User: The surface this binder covers is a stretch of strands and neighboring loops on a Bacillales YmaF family protein. How does the binder sit there?

Target sequence: MRDNHYHDIEYIWWDNRVVAVHKHSFSTQTSVNDGHQHVVQGTTKDTVQGLDQHVHSFEGQTTFDDGHVHYFRGWTGPPIVIPNRGHYHEFAGMTSYNDGHTHSFKGATSILKAPGGVNI

Starting binder sequence: NLYYKKWKKIVKLMEQIIKITNRKAKKGKLSKKEAAAIMARLMRLMDEMDPEGMQKLLDELLNN

In silico complex, binder last:
């Protein structure tokens, strides 16, 4: 019945828990530098499964403020589960250096109402 | 969580490096070209998830 072959397959599948591919939205204001700030907003890229937990990359262009824009990119933190609500991620990063300065930003993504991963 | 610890360290180093670089540039201790090079280097180090490289950059900024 059983013991060697089926167990190997099951352990491999459970050890590599499948997380459903999903995305989050985000929106935050940058730090104030040179007397202004921008909005960093968009949608993350698809789920990237890591060793422990999944994460997302993100990239985009800020709002046009004070006569210019910046580019940004980065990685989120791991999922933060809110029981009965879903999960979100912290995110943080920097803008490109444009118009003689850069900004930093940080925030939390939208909460995915349906869980982002399949739990077994 | 090893990823979370690494990610938080990177975020903290990023904020420190940006603050110091912006401050030095505002005081005229860095040219625009020098500040741009520092910020480009920082962006590459973050893409690589390289906190040791970021710490080295911070140390260079603090010692000059």
């Amino acid at each position: 019945m059983r013991d060697n072959h089926y167990h190997d397959i099951e352990y491999i599948w459970w050890d590599n828990r499948v997380v459903a591919v999903h995305k989050h939205s985000f929106s935050t204001q940058t730090s104030v530098n040179d007397g202004h700030q921008h909005v960093v907003q968009g949608t993350t890229k698809d789920t990237v499964q890591g060793l422990d937990q999944h994460v997302h990359s993100f990239e985009g262009q800020t709002t046009f403020d004070d006569g210019h824009v910046h580019y940004f990119r980065g990685w989120t933190g791991p999922p933060i589960v809110i029981p009965n609500r879903g999960h979100y991620h912290e995110f943080a990063g920097m803008t490109s250096y444009n118009d003689g300065h850069t900004h930093s930003f940080k925030g939390a993504t939208s909460i995915l109402k349906a869980p982002g991963g399949v739990n077994i | 969580n090893l990823y979370y610890k690494k990610w938080k360290k990177i975020v903290k180093l990023m904020e420190q490096i940006i603050k110091i670089t912006n401050r030095k540039a505002k005081k005229g201790k860095l040219s625009k070209k020098e500040a741009a090079a520092i910020m480009a280097r920082l962006m590459r180090l973050m893409d690589e998830m390289d906190p040791e490289g970021m710490q080295k950059l911070l140390d260079e900024l603090l010692n000059n």

Model: It lays two helices across that surface. The first runs from target Pro78 past Ala92 to Thr102, and the second from target Tyr97 past Met94 to Arg73. All structures and shifts in binding discussed here are computed, with no measurement to confirm them. Mutations always refer to the binder, and each variant is compared with the template, the best design so far.

User: What happens with p.Tyr3Phe, p.Trp7His, p.Ala36Gln and p.Met49Ala?

Model: Predicted affinity falls sharply. Binder Trp7 lies across target Thr76, Gly77 and Glu90 through Ala92, and hydrogen-bonds to the Trp75 backbone; the smaller, more polar histidine holds none of this. Without a hydroxyl, binder Phe3 loses the bond to the target Thr76 backbone. Binder Ala49 lets go of target Trp75, and the pose shifts.

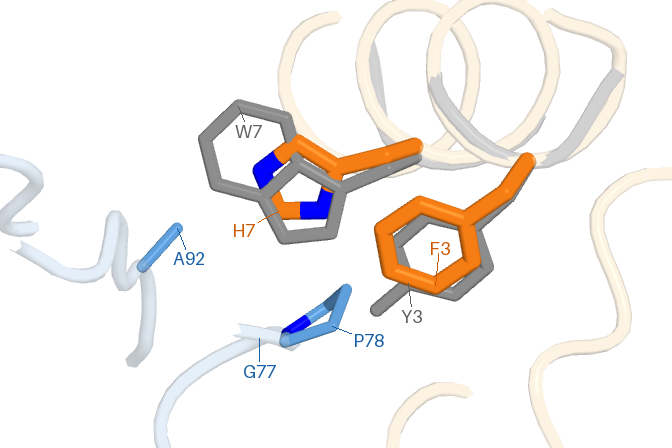
Mutations p.Tyr3Phe and p.Trp7His near target Gly77, Pro78 and Ala92, with old side chains gray, new ones orange and target residues blue. Each close-up shows one of several predicted models, with close polar atoms joined by dashes; only those that persist from model to model count as bonds in the text.

User: How about p.Leu2His, p.Trp7Asp and p.Met46Asn?

Model: This is a much poorer predicted binder, with no reliable placement on the target. Aspartate replaces a broad ring with a small negative group near target Glu90, while asparagine removes a nonpolar partner of target Met94. Either could plausibly contribute.

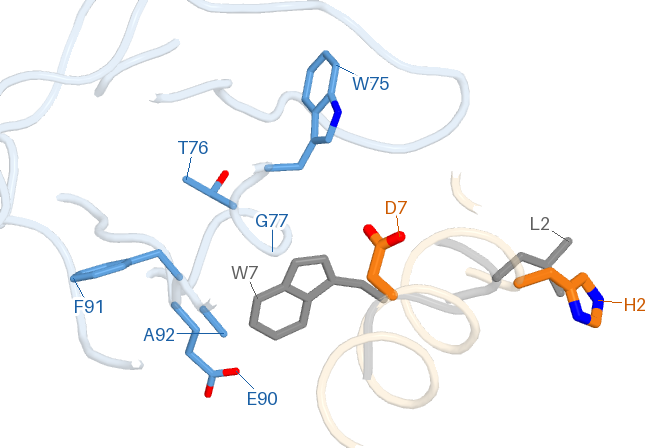
Mutations p.Trp7Asp and p.Leu2His, with target Trp75 through Gly77 and Glu90 through Ala92.

User: And p.Tyr4Val, p.Trp7Asn, p.Met39Phe and p.Met43Gln?

Model: They are expected to hurt. Binder Val4 and Asn7 make no lasting contact, giving up the rings that cover target Pro78 and Glu90. Binder Phe39 loses target Met94, and binder Gln43 keeps Met94 but loses target Arg73 and Ser96. The binder settles into a different pose.

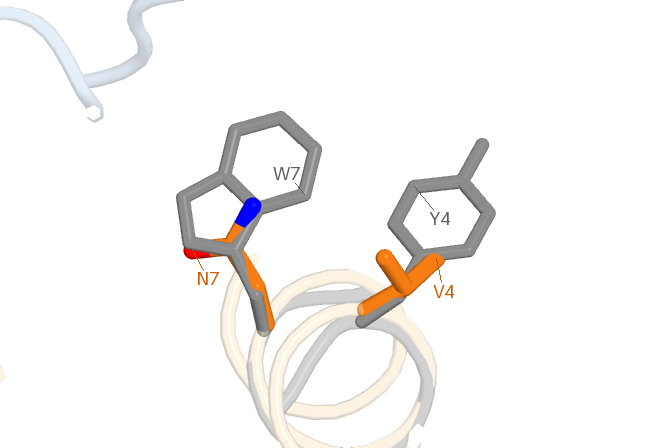
A close-up of p.Trp7Asn and p.Tyr4Val on the binder.

User: What of p.Trp7Leu, p.Met39Tyr and p.Met43Asp?

Model: The variant is far less likely to bind, by the model, which finds no dependable pose. Leucine is hydrophobic but lacks tryptophan's flat face. Both replaced methionines touch target Met94, so a rigid ring and a charge may also suit that patch badly.

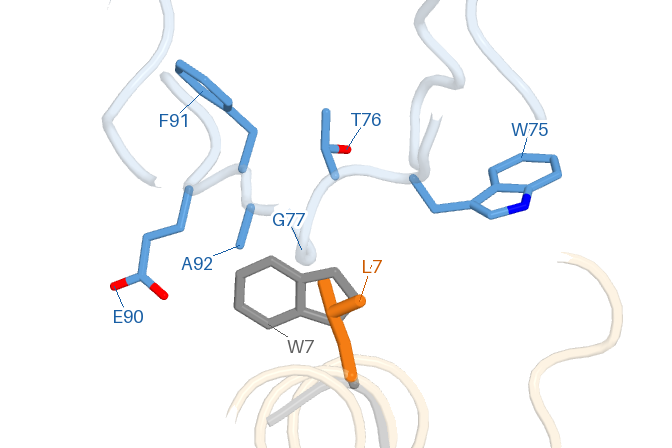
Mutation p.Trp7Leu, with target Trp75, Thr76, Gly77 and Glu90 through Ala92.

User: What do p.Tyr3Trp, p.Met14Leu, p.Ile18Val and p.Leu42Glu do?

Model: Predicted affinity falls. Binder Trp3 keeps target Val55 but loses Gly77, Pro78 and the Thr76 backbone bond. Binder Leu14 preserves methionine's contacts, and Val18 touches more of the target than isoleucine does. Binder Glu42, however, sets a charge against nonpolar target Met94, a possible cost.

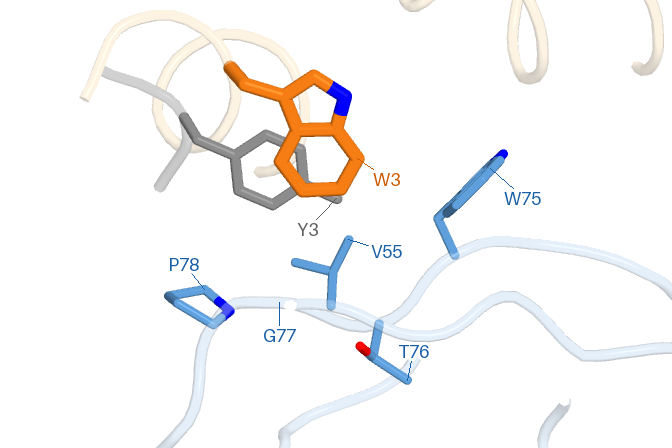
Mutation p.Tyr3Trp beside target Val55 and Trp75 through Pro78.

User: How does a variant with p.Asn1Ser, p.Asn22Arg and p.Asp47Gly fare?

Model: It is a better predicted binder and becomes the template. Binder Asn22 only grazes the target, whereas the longer arginine hydrogen-bonds to target Asn33 and the Thr102 backbone. Binder Ser1 keeps the bond to target Gln53. Binder Gly47 gives up a salt bridge with target Arg73, but its backbone bonds to target Trp75. Arginine's reach may explain the gain, though no mutation is isolated.

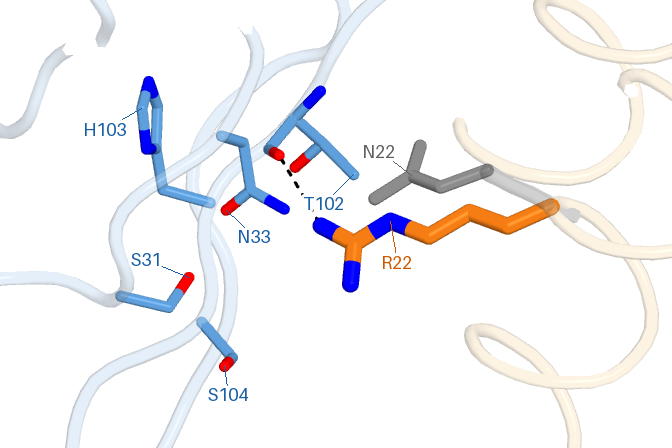
Mutation p.Asn22Arg near target Asn33, Thr102, His103 and Ser104.

User: What follows from p.Ile18Asp, p.Leu42Glu and p.Met49Ile?

Model: They are expected to hurt badly, and no convincing complex emerges. In the template, binder Ile18 and Leu42 both rest against target Met94. Surrounding that oily side chain with carboxylates would probably cost them water without supplying a charged partner.

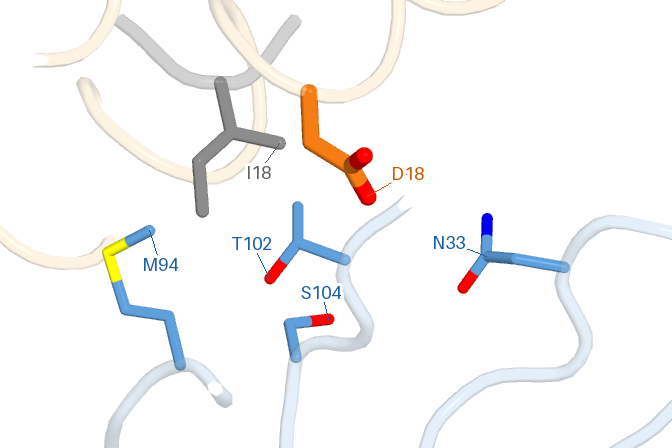
Mutation p.Ile18Asp, with target Asn33, Met94, Thr102 and Ser104.

User: And p.Ile18Thr, p.Met43Tyr and p.Met49Asp?

Model: Predicted affinity drops steeply. Binder Thr18 still meets target Met94 and binder Asp49 still meets target Trp75, but both are more polar than before. Binder Tyr43 adds contact with target Tyr71 and Arg73, while binder Arg22 loses its bond to target Asn33. Touching more residues need not mean fitting better.

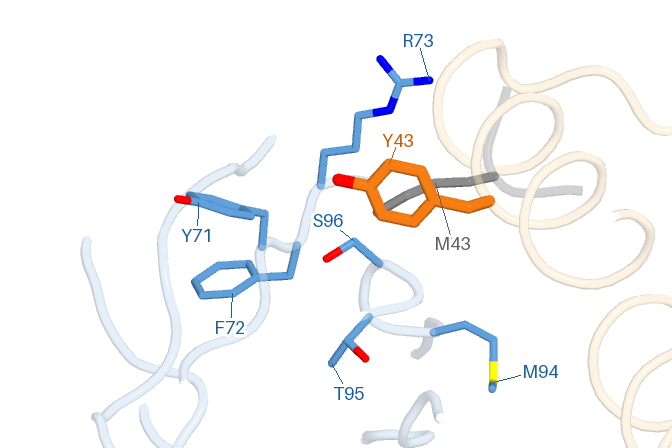
Mutation p.Met43Tyr among target Tyr71 through Arg73 and Met94 through Ser96.

User: What about p.Tyr3Ala, p.Trp7Phe, p.Ala35Glu and p.Met49Arg?

Model: This variant is more likely to bind, by the model, and takes over as template. Binder Phe7 loses the Trp75 backbone bond but still covers target Thr76, Gly77, Glu90 and Phe91, suggesting that the hydrophobic ring matters more than the bond. Binder Glu35 adds a hydrogen bond to target Tyr97, and binder Arg49 stays against target Trp75, an aromatic partner that can suit a cation. Binder Ala3 keeps target Pro78 and Asp52 while shedding tyrosine's other contacts.

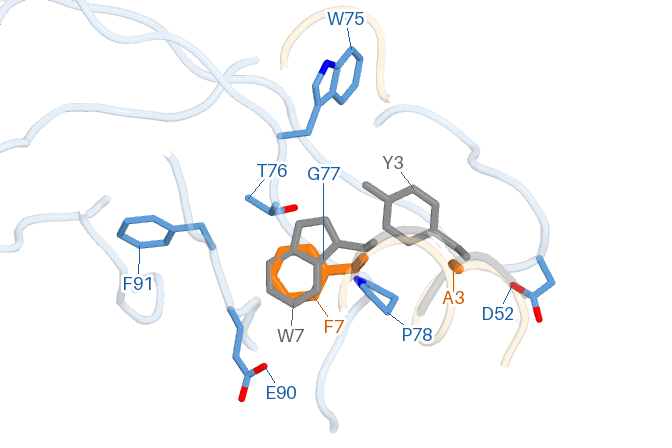
Mutations p.Trp7Phe and p.Tyr3Ala near target Asp52, Thr76 through Pro78, Glu90 and Phe91.

User: What comes of p.Ser1Asp, p.Leu42Pro, p.Met43Asp and p.Arg49Gln?

Model: The result is a far poorer predicted binder whose position is uncertain. Proline probably disrupts the second helix where it meets target Met94. Next door, a short, charged aspartate is unlikely to replace binder Met43, which spans target Tyr71 through Arg73 and Met94 through Ser96.

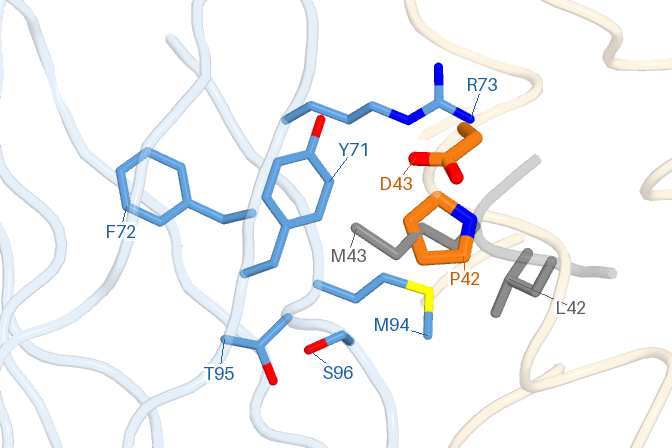
Mutations p.Met43Asp and p.Leu42Pro, with target Tyr71 through Arg73 and Met94 through Ser96.

User: How do p.Ile10Arg, p.Ile18Met, p.Leu30Met and p.Gly47Glu turn out?

Model: Predicted affinity rises, making this the template. Binder Met18 settles against target Met94 and Ser104, which isoleucine only brushes in the previous template. Binder Glu47 restores the salt bridge with target Arg73, lies along its side chain and retains the backbone bond to target Trp75. These look like the useful changes, since binder positions 10 and 30 make no lasting target contact before or after.

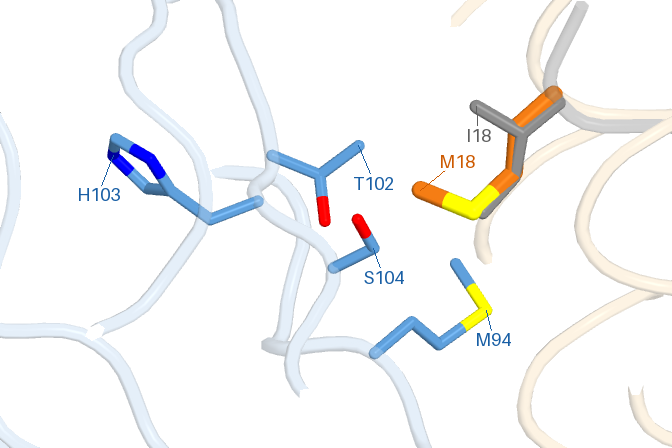
Mutation p.Ile18Met beside target Met94, Thr102, His103 and Ser104.

User: What about p.Ala3Glu, p.Lys6Ile, p.Met14Ala and p.Met18Phe?

Model: By the model, binding becomes much less likely. Binder Glu3 gains backbone hydrogen bonds from target Leu51 through Gln53, but brings its charge close to negative Asp52. Binder Ala14 no longer reaches target Gly93. Binder Phe18 adds contact with target Thr102, yet binder Arg22 loses its bond there, and binder Glu35 its bond to target Tyr97.

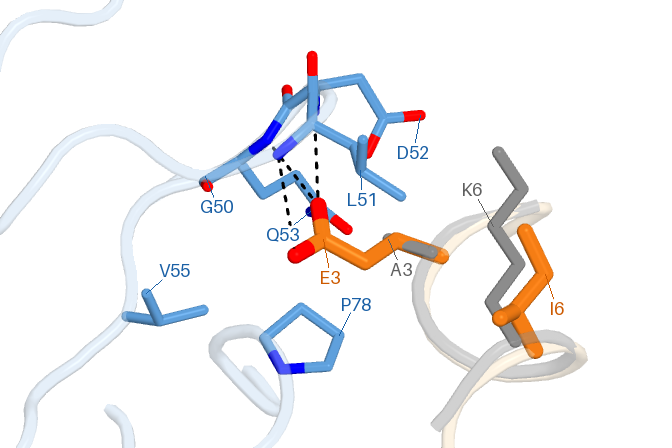
Mutations p.Ala3Glu and p.Lys6Ile near target Leu51, Asp52, Gln53 and Pro78.

User: And p.Arg22Asn, p.Glu35Ala, p.Glu47Asp and p.Arg49Met?

Model: These returns to the starting residues are expected to hurt. Binder Asn22 loses the bond to the target Thr102 backbone, and binder Ala35 cannot hydrogen-bond to target Tyr97. Binder Asp47 keeps the salt bridge with target Arg73 but no longer lies along it, while binder Met49 still touches target Trp75. The longer polar side chains appear useful as a group.

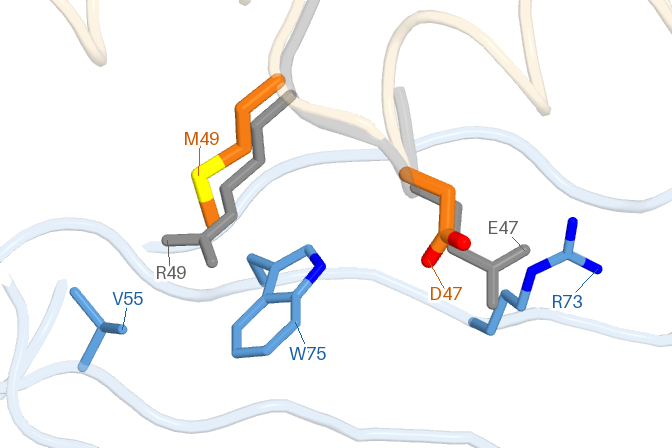
Mutations p.Glu47Asp and p.Arg49Met near target Val55, Arg73 and Trp75.

User: What is the effect of p.Glu15Arg, p.Glu35Arg, p.Met39Ser and p.Leu42Phe?

Model: Predicted affinity falls a long way. Binder Arg15 turns a salt bridge with target Lys106 into a meeting of positive charges. Binder Arg35 touches target Tyr97 without the hydrogen bond, and little Ser39 loses target Met94 and Thr102. Binder Phe42 keeps its contact with target Met94.

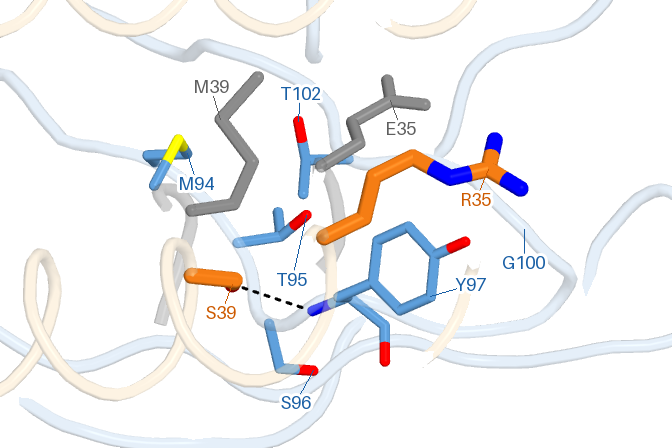
Mutations p.Met39Ser and p.Glu35Arg near target Met94, Tyr97 and Thr102.

User: How about p.Phe7Leu, p.Glu35Gln, p.Met43Asn and p.Arg49Met?

Model: This is a much poorer predicted binder, lacking a trustworthy pose. Leucine again removes the ring over target Gly77, and asparagine shortens the side chain reaching target Phe72 and Met94. Both echo earlier losses, although their shares cannot be separated.

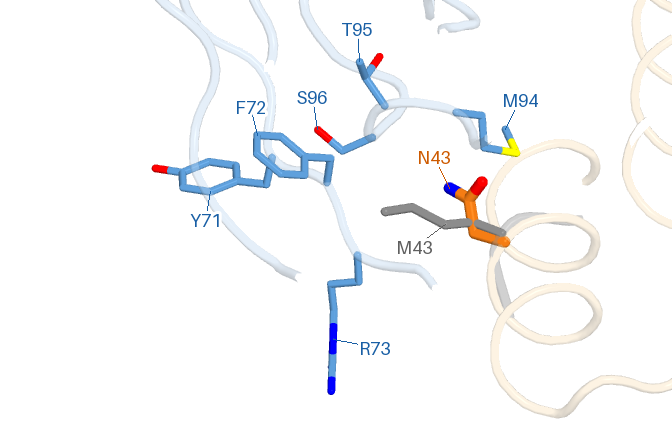
Mutation p.Met43Asn, with target Tyr71 through Arg73 and Met94 through Ser96.

User: What happens with p.Ala3Leu, p.Met18Leu, p.Arg22Leu and p.Arg49Ile?

Model: They are expected to hurt greatly. Binder Leu3 adds contact with target Gln53, and binder Ile49 stays on target Trp75. But binder Leu18 loses target Ser104, and binder Leu22 cannot make arginine's bond to the target Thr102 backbone. The bond from binder Glu35 to target Tyr97 also goes, so extra hydrophobicity seems a poor substitute for reach and hydrogen bonding.

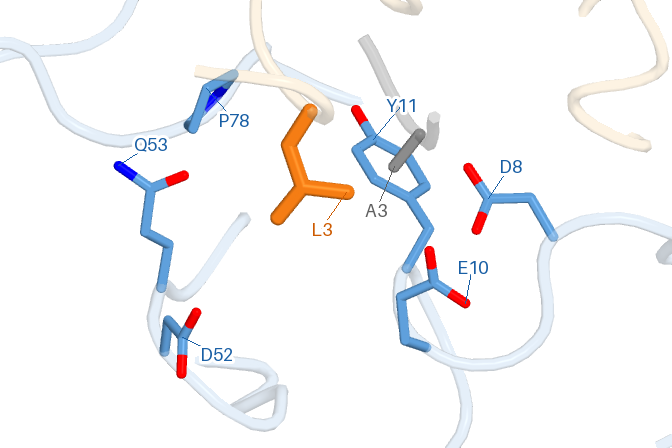
Mutation p.Ala3Leu near target Asp52, Gln53 and Pro78.

User: And p.Lys6Glu, p.Met14Pro, p.Glu35Ala and p.Met39Leu?

Model: The variant is far less likely to bind, by the model, and has no well-defined placement. Proline may kink the first helix over target Gly93. Alanine removes the group that bonds to target Tyr97, and branched leucine may not follow methionine's path between target Met94, Tyr97 and Thr102.

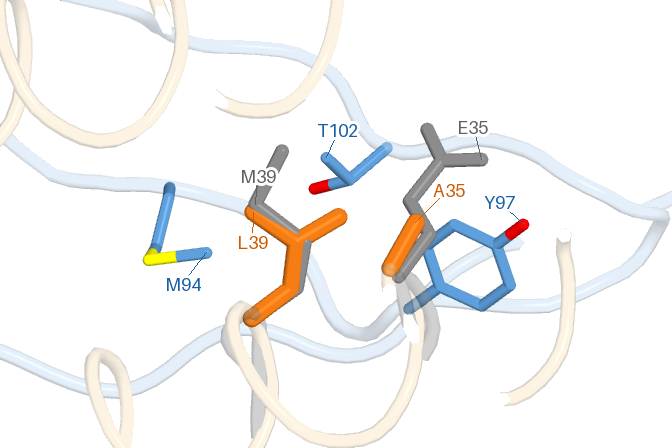
Mutations p.Met39Leu and p.Glu35Ala, with target Met94, Tyr97 and Thr102.

User: Which design is best overall, and what does this target want?

Model: The best is the template completed by p.Ile10Arg, p.Ile18Met, p.Leu30Met and p.Gly47Glu. It also carries p.Asn1Ser, p.Tyr3Ala, p.Trp7Phe, p.Asn22Arg, p.Ala35Glu and p.Met49Arg. It is a far better predicted binder than the start, with a confidently modelled interface.

Final binder sequence: SLAYKKFKKRVKLMEQIMKITRRKAKKGKMSKKEEAAIMARLMRLMEERDPEGMQKLLDELLNN

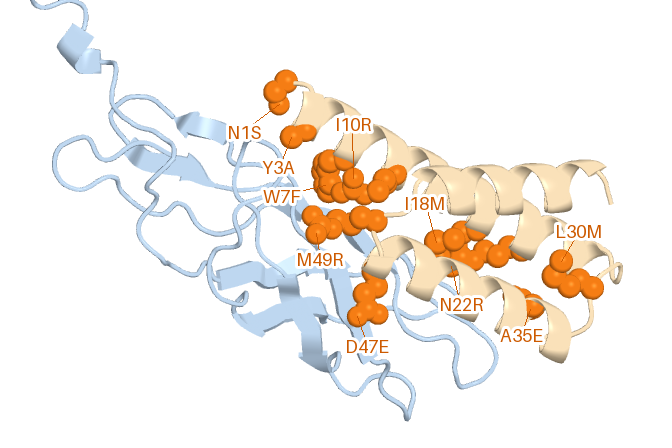
The whole final complex, with the target pale blue, the binder pale orange and side chains that differ from the start as orange spheres.

Because mutations come in groups, single-position preferences are inferences. The predictions favor phenylalanine or tryptophan at binder position 7, over target Thr76, Gly77, Glu90 and Phe91, with binder Tyr4 alongside at target Pro78 and Glu90. Around target Gly93 and Met94, they favor flexible nonpolar side chains: methionine at binder positions 14, 18, 39 and 43, and leucine at 42.

At the edges, they favor long polar side chains with matching partners: binder Glu15 for target Lys106, binder Arg22 for the target Thr102 backbone, binder Glu35 for target Tyr97, binder Glu47 for target Arg73, and binder Arg49 against target Trp75.

They argue against small or polar replacements at binder position 7, acidic residues against target Met94, prolines within the helices, and like charges beside target Asp52 or Lys106.